Biochemist: The starting design is a nanobody against poly(A) polymerase from Lachnospiraceae, with both chains numbered sequentially rather than by an antibody scheme.

The target sequence is: MKINKITNAQEFFKVVDDCKGRVELLTGEGDRLNLKSKLCQFMSMTQIFSRADELHLEIVASEEEDLQKICKYLMKYEDM

The starting nanobody is: QVQLQESGGGLVQAGGSLRLSCTTSGFTSSIRVMSWFRQAPGEEREFVGAIHVYLGSPYYADSVKGRFTISRDNAKNTFYLQMNSLKTEDTAVYYCAAVTNRVDLDPTKDDYDYWGQGTQVTVSS

Computed backbone of the complex, before any changes:
Amino acid sequence: MKINKITNAQEFFKVVDDCKGRVELLTGEGDRLNLKSKLCQFMSMTQIFSRADELHLEIVASEEEDLQKICKYLMKYEDM
Amino acid sequence: QVQLQESGGGLVQAGGSLRLSCTTSGFTSSIRVMSWFRQAPGEEREFVGAIHVYLGSPYYADSVKGRFTISRDNAKNTFYLQMNSLKTEDTAVYYCAAVTNRVDLDPTKDDYDYWGQGTQVTVSS
């Protein structure tokens, strides 16, 4: 699932934290970052998410229910 | 194989600045995360900061946040640690470290694939 921009990283991570399975950020160079990992907790994800289209970022979730939860949040952001 | 070599250490007065370099060689395109660590005598190795190579977003330990900056020069295969407003507590051997082929790690832990030899930074009062 491609993402263009996430303006509220804190709220997005609350959605991710509520997910049951693994949720990954797929980068343009093929890295799969676990969004629940210490690496993502330490990086400035607000800056990364503001450049999501430029960096060719995608969200991958192992559980269908988790992917639906993430999609619902992202569609609400687009409907602003 | 990846080789890492730090340079730029030395003696500096408190309040001063110093820039460390981590020159990378070998299979450098495999490097995913670069980090800086430091170790004072008799202490455990301490995380200083890390950067994801592709995403370019660095992260710093609270003790150095606002004073230290990580950057890179792709043309020279070199990562930098710019250290400003140095304190005597910053005295340590500084190491760069790299993870290849994965990013599922705790960047603050000593679980990196490759390490440099270290460079001494001494901050005098």

How does it sit on the target?

Structural biologist: It has no reliable placement, so its contacts can't be assigned. All the complexes here are modelled, and the binding outcomes are predicted from them rather than measured.

Biochemist: Would you expect a variant with Y59V in CDR2 and P107E in CDR3 to bind less well than the start?

Structural biologist: Yes, weaker binding is predicted. Its placement is also uncertain, and I can't separate the two mutations' effects.

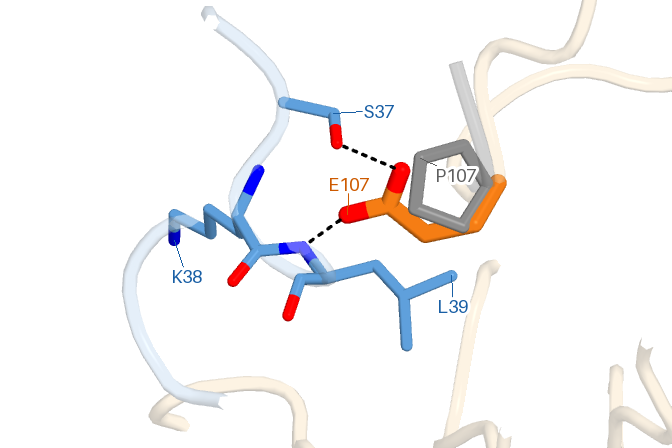
P107E near target Ser37, Lys38 and Leu39, with the old binder laid onto the new pose, the old side chain gray, the new one orange and target residues blue. Only one of the repeated predictions is pictured each time, with dashes for its possible hydrogen bonds; the text counts only contacts that most of the models share.

Biochemist: Does Y54R, in CDR2, weaken or strengthen the grip?

Structural biologist: It weakens the predicted grip. An aromatic ring gives way to a flexible, positively charged chain, but no dependable contacts explain the loss.

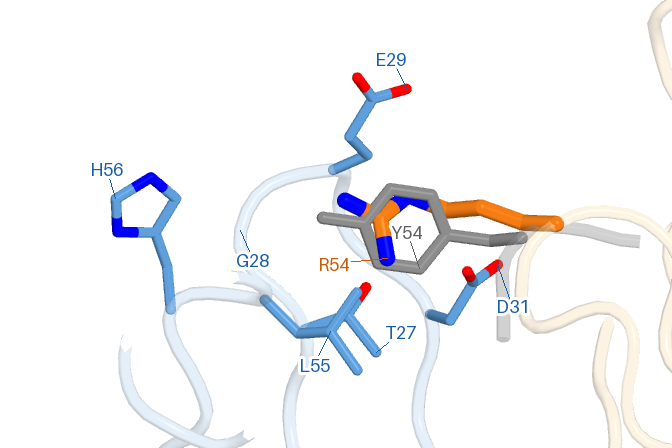
Y54R beside target Thr27, Glu29 and Asp31.

Biochemist: If the start acquires L55V, also in CDR2, which way does binding move?

Structural biologist: Downward, in the prediction. Valine is shorter than leucine, so reach may matter, though the pose remains unresolved.

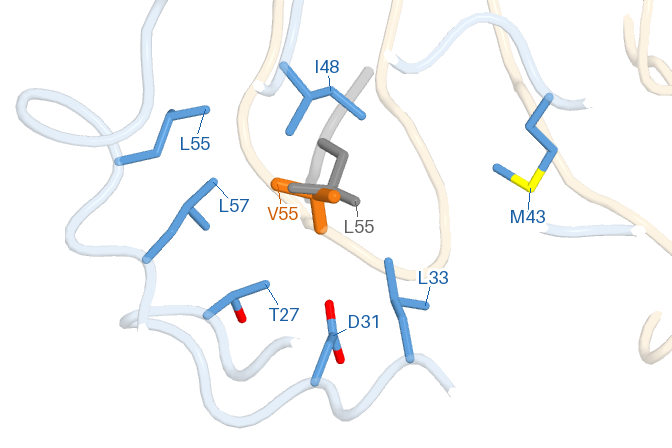
L55V with target Thr27, Met43 and Ile48.

Biochemist: With Y54W, would the complex be more or less stable?

Structural biologist: Less stable, as modelled. Again there is no trustworthy pose, but being aromatic is apparently not enough to replace this tyrosine.

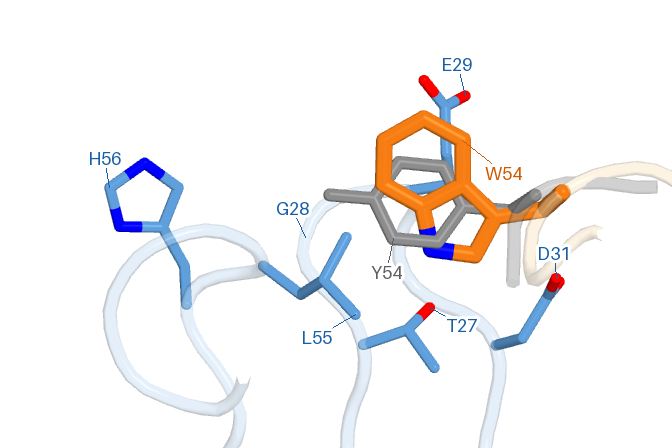
Y54W near target Thr27, Gly28 and Glu29.

Biochemist: Would R32T in CDR1, together with Y54T, be worth keeping?

Structural biologist: No, predicted binding declines. The binder gives up a charge and a ring at once, and either could be responsible. The start remains the running best.

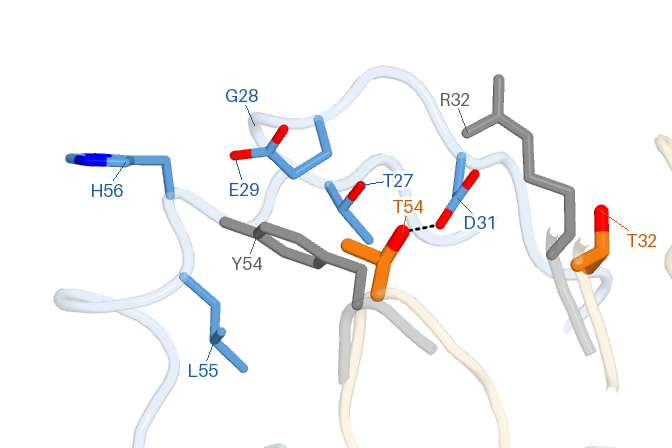
R32T and Y54T with target Glu29, Asp31 and Leu55.

Biochemist: Would you expect V33L, in CDR1, to bind less well than the running best?

Structural biologist: No, I would expect better binding. The nanobody now has a defined pose, with its Leu33 against target Leu39. The longer side chain plausibly reaches a hydrophobic surface that valine covers poorly. This variant becomes the running best.

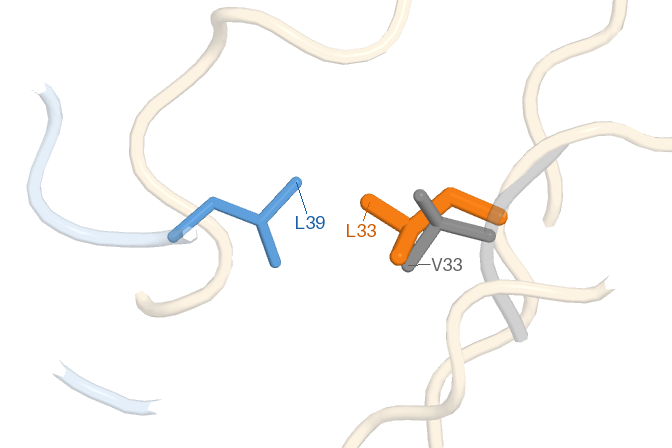
V33L beside target Leu39.

Biochemist: In that pose, binder Tyr54 lies against target Thr27, Gly28, Glu29 and Leu55, and hydrogen bonds to that leucine's backbone. Does Y54W weaken or strengthen the grip on this background?

Structural biologist: It is predicted to weaken it greatly, and the pose becomes uncertain. Tryptophan is bulkier and lacks the hydroxyl, so it probably can't reproduce tyrosine's fit and hydrogen bond together.

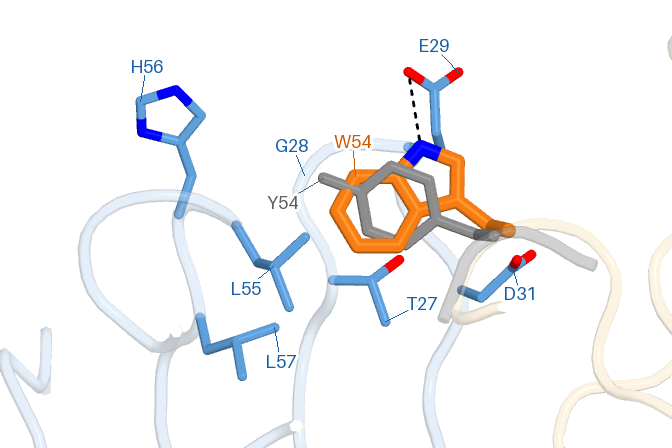
Y54W with target Thr27, Gly28, Glu29 and Leu55.

Biochemist: Binder Leu55 touches target Thr27, Met43 and Ile48, while binder Asp106 forms a salt bridge with target Lys38. Where does binding go with L55M plus D106E?

Structural biologist: Down, by the prediction, with no clear placement left. Both mutations preserve chemical character but lengthen the side chain, which suggests that geometry matters at one or both sites.

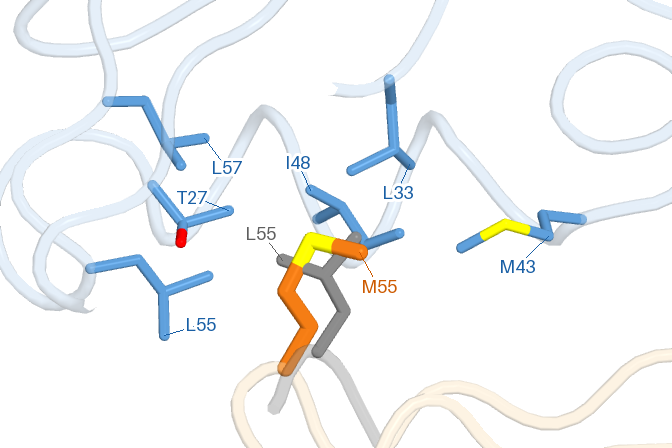
L55M among target Thr27, Met43 and Ile48.

Biochemist: Binder Tyr59 rests on target Phe42. Would Y59E make the complex more or less stable?

Structural biologist: The computed complex is less stable, and its contacts are unreliable. A carboxylate is likely a poor neighbour for a phenyl ring, which offers little in return for the water it would shed.

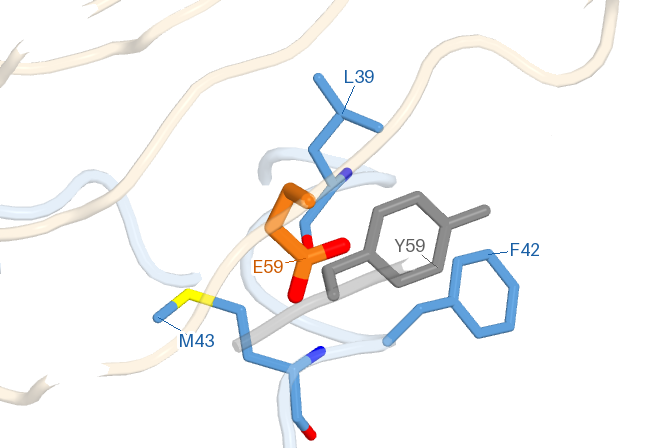
Y59E near target Leu39, Phe42 and Met43.

Biochemist: Binder Leu105, in CDR3, only grazes target Leu39. Would L105G be worth adopting?

Structural biologist: No, predicted binding falls and the pose is no longer secure. So slight a contact hardly explains that; glycine may make the loop too flexible.

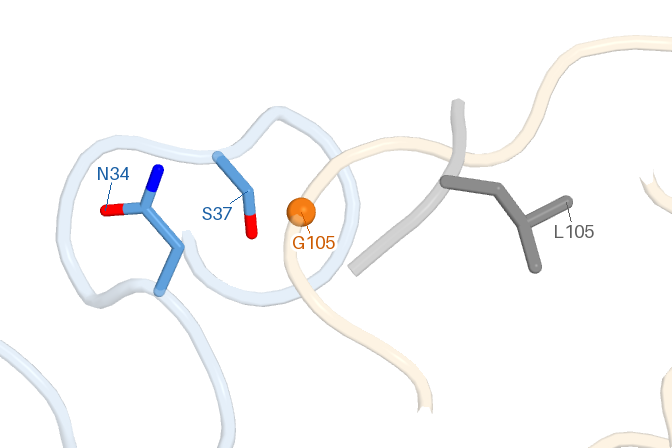
L105G near target Asn34 and Ser37, with the variant laid onto the earlier design's pose.

Biochemist: Returning to binder Tyr59 on target Phe42, would you anticipate weaker binding with Y59I?

Structural biologist: No, better binding is predicted. Ile59 touches both Phe42 and Met43 of the target, and binder Thr108 now meets Phe42 too. A compact, branched hydrocarbon seems to suit this nonpolar patch. The earlier valine came with P107E, so it doesn't test that idea cleanly. Y59I joins V33L in the running best.

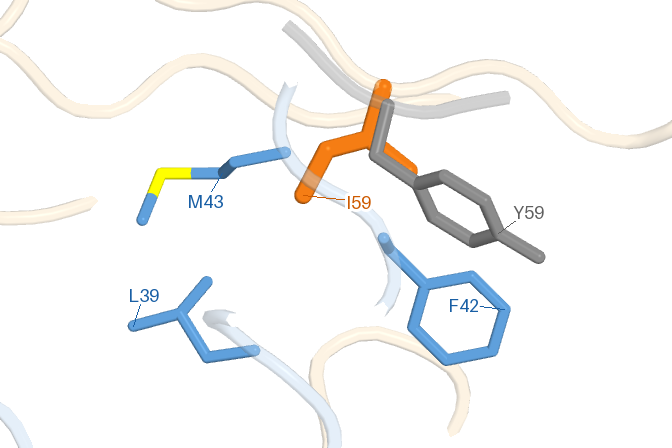
Y59I with target Leu39, Phe42 and Met43.

Biochemist: With that isoleucine against target Phe42 and Met43, does I59R loosen or tighten the grip?

Structural biologist: It loosens the modelled grip sharply, leaving no settled pose. Since glutamate also does poorly here, the patch appears to disfavour charge of either sign.

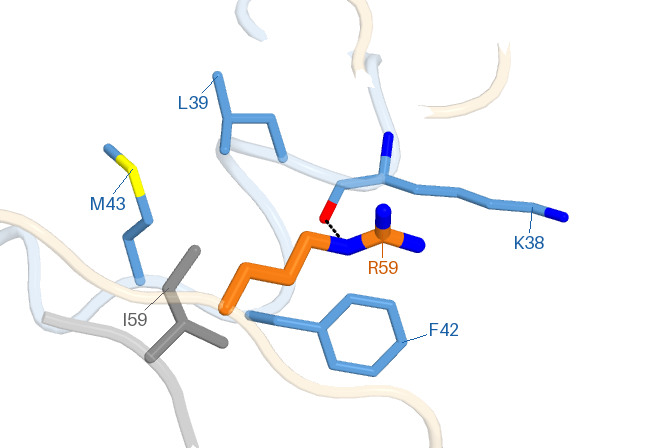
I59R near target Lys38, Phe42 and Met43.

Biochemist: Binder Tyr54 still lies along target Thr27 to Glu29 and bonds to the backbone of target Leu55. If the running best acquires Y54S, which way does binding move?

Structural biologist: Steeply downward, in the prediction. Ser54 touches target Glu29 and hydrogen bonds to target Asp31, but loses the other packing and the backbone bond. The ring probably both covers the surface and holds the hydroxyl at a useful distance.

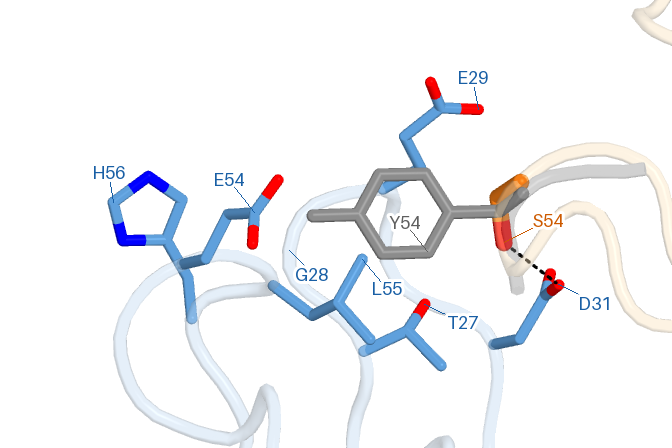
Y54S with target Glu29, Asp31 and Leu55.

Biochemist: Binder Arg32 forms salt bridges with target Glu29 and Asp31, and binder Leu55 sits against target Met43 and Ile48. Would R32D with L55Y give a more or less stable complex?

Structural biologist: Far less stable, as computed, and without a credible placement. Aspartate would face acidic residues that should repel it, and tyrosine may crowd the leucine's site. This variant can't apportion the blame.

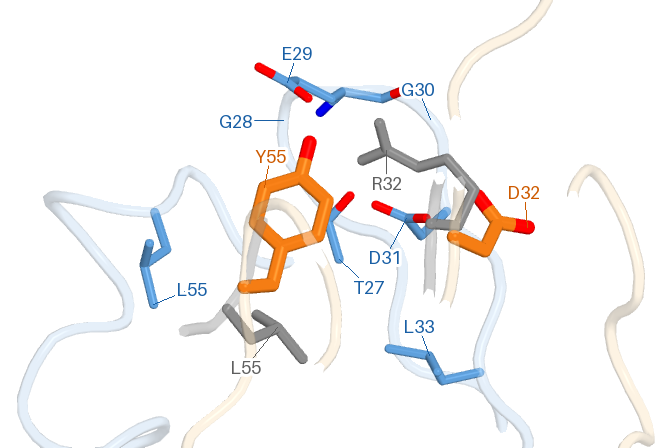
R32D and L55Y near target Thr27, Glu29 and Asp31, with the variant laid onto the earlier design's pose.

Biochemist: Would L55A alone, trimming the leucine that meets target Met43 and Ile48, be worth keeping?

Structural biologist: No, predicted binding drops a long way. Ala55 makes no consistent contact with the target. Binder Tyr54 also loses target Gly28, Glu29 and its backbone hydrogen bond, engaging target Asp31 instead, while binder His52 picks up target Leu39. I infer that the leucine both fills a hydrophobic site and helps keep its neighbour seated.

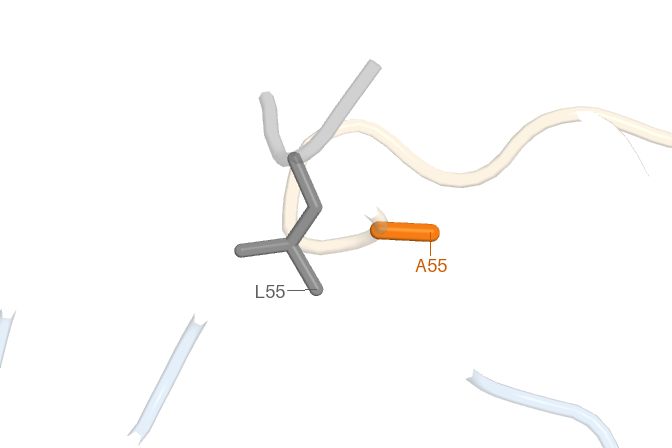
L55A, with the old binder laid onto the new pose and no target residue near enough to draw.

Biochemist: In CDR3, binder Arg102 just brushes target Arg32, and binder Val103 lies against target Arg32 and Leu33. Would you expect R102P with V103R to bind less well than the running best?

Structural biologist: No, I would expect much better binding, and both mutations are carried forward. Pro102 nestles against target Leu33 and Leu39. Arg103 forms a salt bridge with target Glu24, lies along target Arg32 and makes a main-chain hydrogen bond with the backbone of target Asn34.

There are possible costs: Arg103 is near the positive charges of target Arg22 and Arg32, and binder His52 loses contact with target Met43. Proline may stiffen the loop while arginine anchors it, but neither can be credited alone.

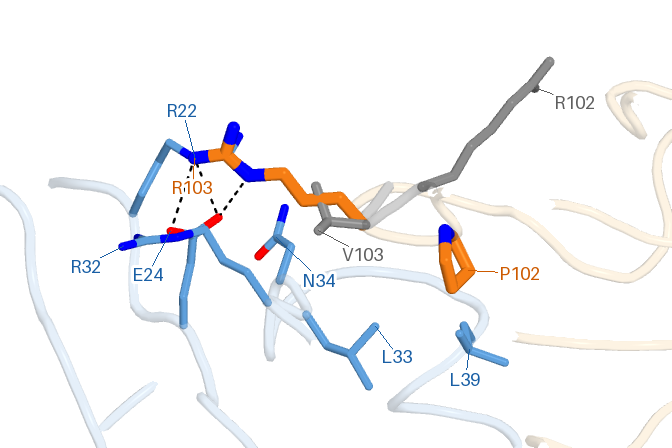
R102P and V103R with target Arg22, Glu24, Arg32, Leu33, Asn34 and Leu39.

Biochemist: Which design ranks highest overall?

Structural biologist: The one carrying V33L, Y59I, R102P and V103R. It is predicted to bind far better than the start, with a confidently modelled interface.

Its sequence is: QVQLQESGGGLVQAGGSLRLSCTTSGFTSSIRLMSWFRQAPGEEREFVGAIHVYLGSPIYADSVKGRFTISRDNAKNTFYLQMNSLKTEDTAVYYCAAVTNPRDLDPTKDDYDYWGQGTQVTVSS

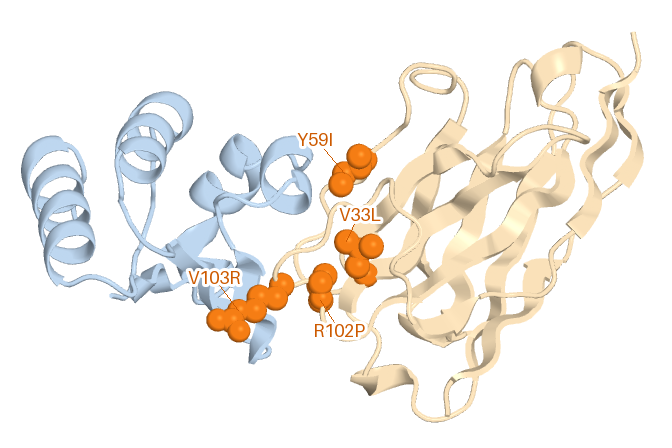
The whole final complex, with the target pale blue, the binder pale orange and side chains that differ from the start as orange spheres.

Biochemist: So what does this target want from a binder?

Structural biologist: The predictions favour well-fitted aliphatic side chains over its nonpolar surface: binder Leu33 on target Leu39, binder Ile59 on target Phe42 and Met43, and binder Leu55 on target Thr27 and Ile48. At binder position 54 they favour tyrosine, which covers the target's Thr27 to Glu29 stretch and bonds to the backbone of target Leu55.

In CDR3 they favour Pro102 and Arg103 as a pair, with binder Pro107 and Thr108 also meeting target Phe42. Complementary charges complete the modelled interface: binder Arg32 with target Glu29 and Asp31, binder Arg103 with target Glu24, and binder Asp104 with target Arg22, though no variant isolates these bridges.

In the binder, the predictions argue against charge at position 59, shorter side chains at 55, glycine at 105, and exchanging Tyr54 for a larger ring, an arginine or a small polar residue.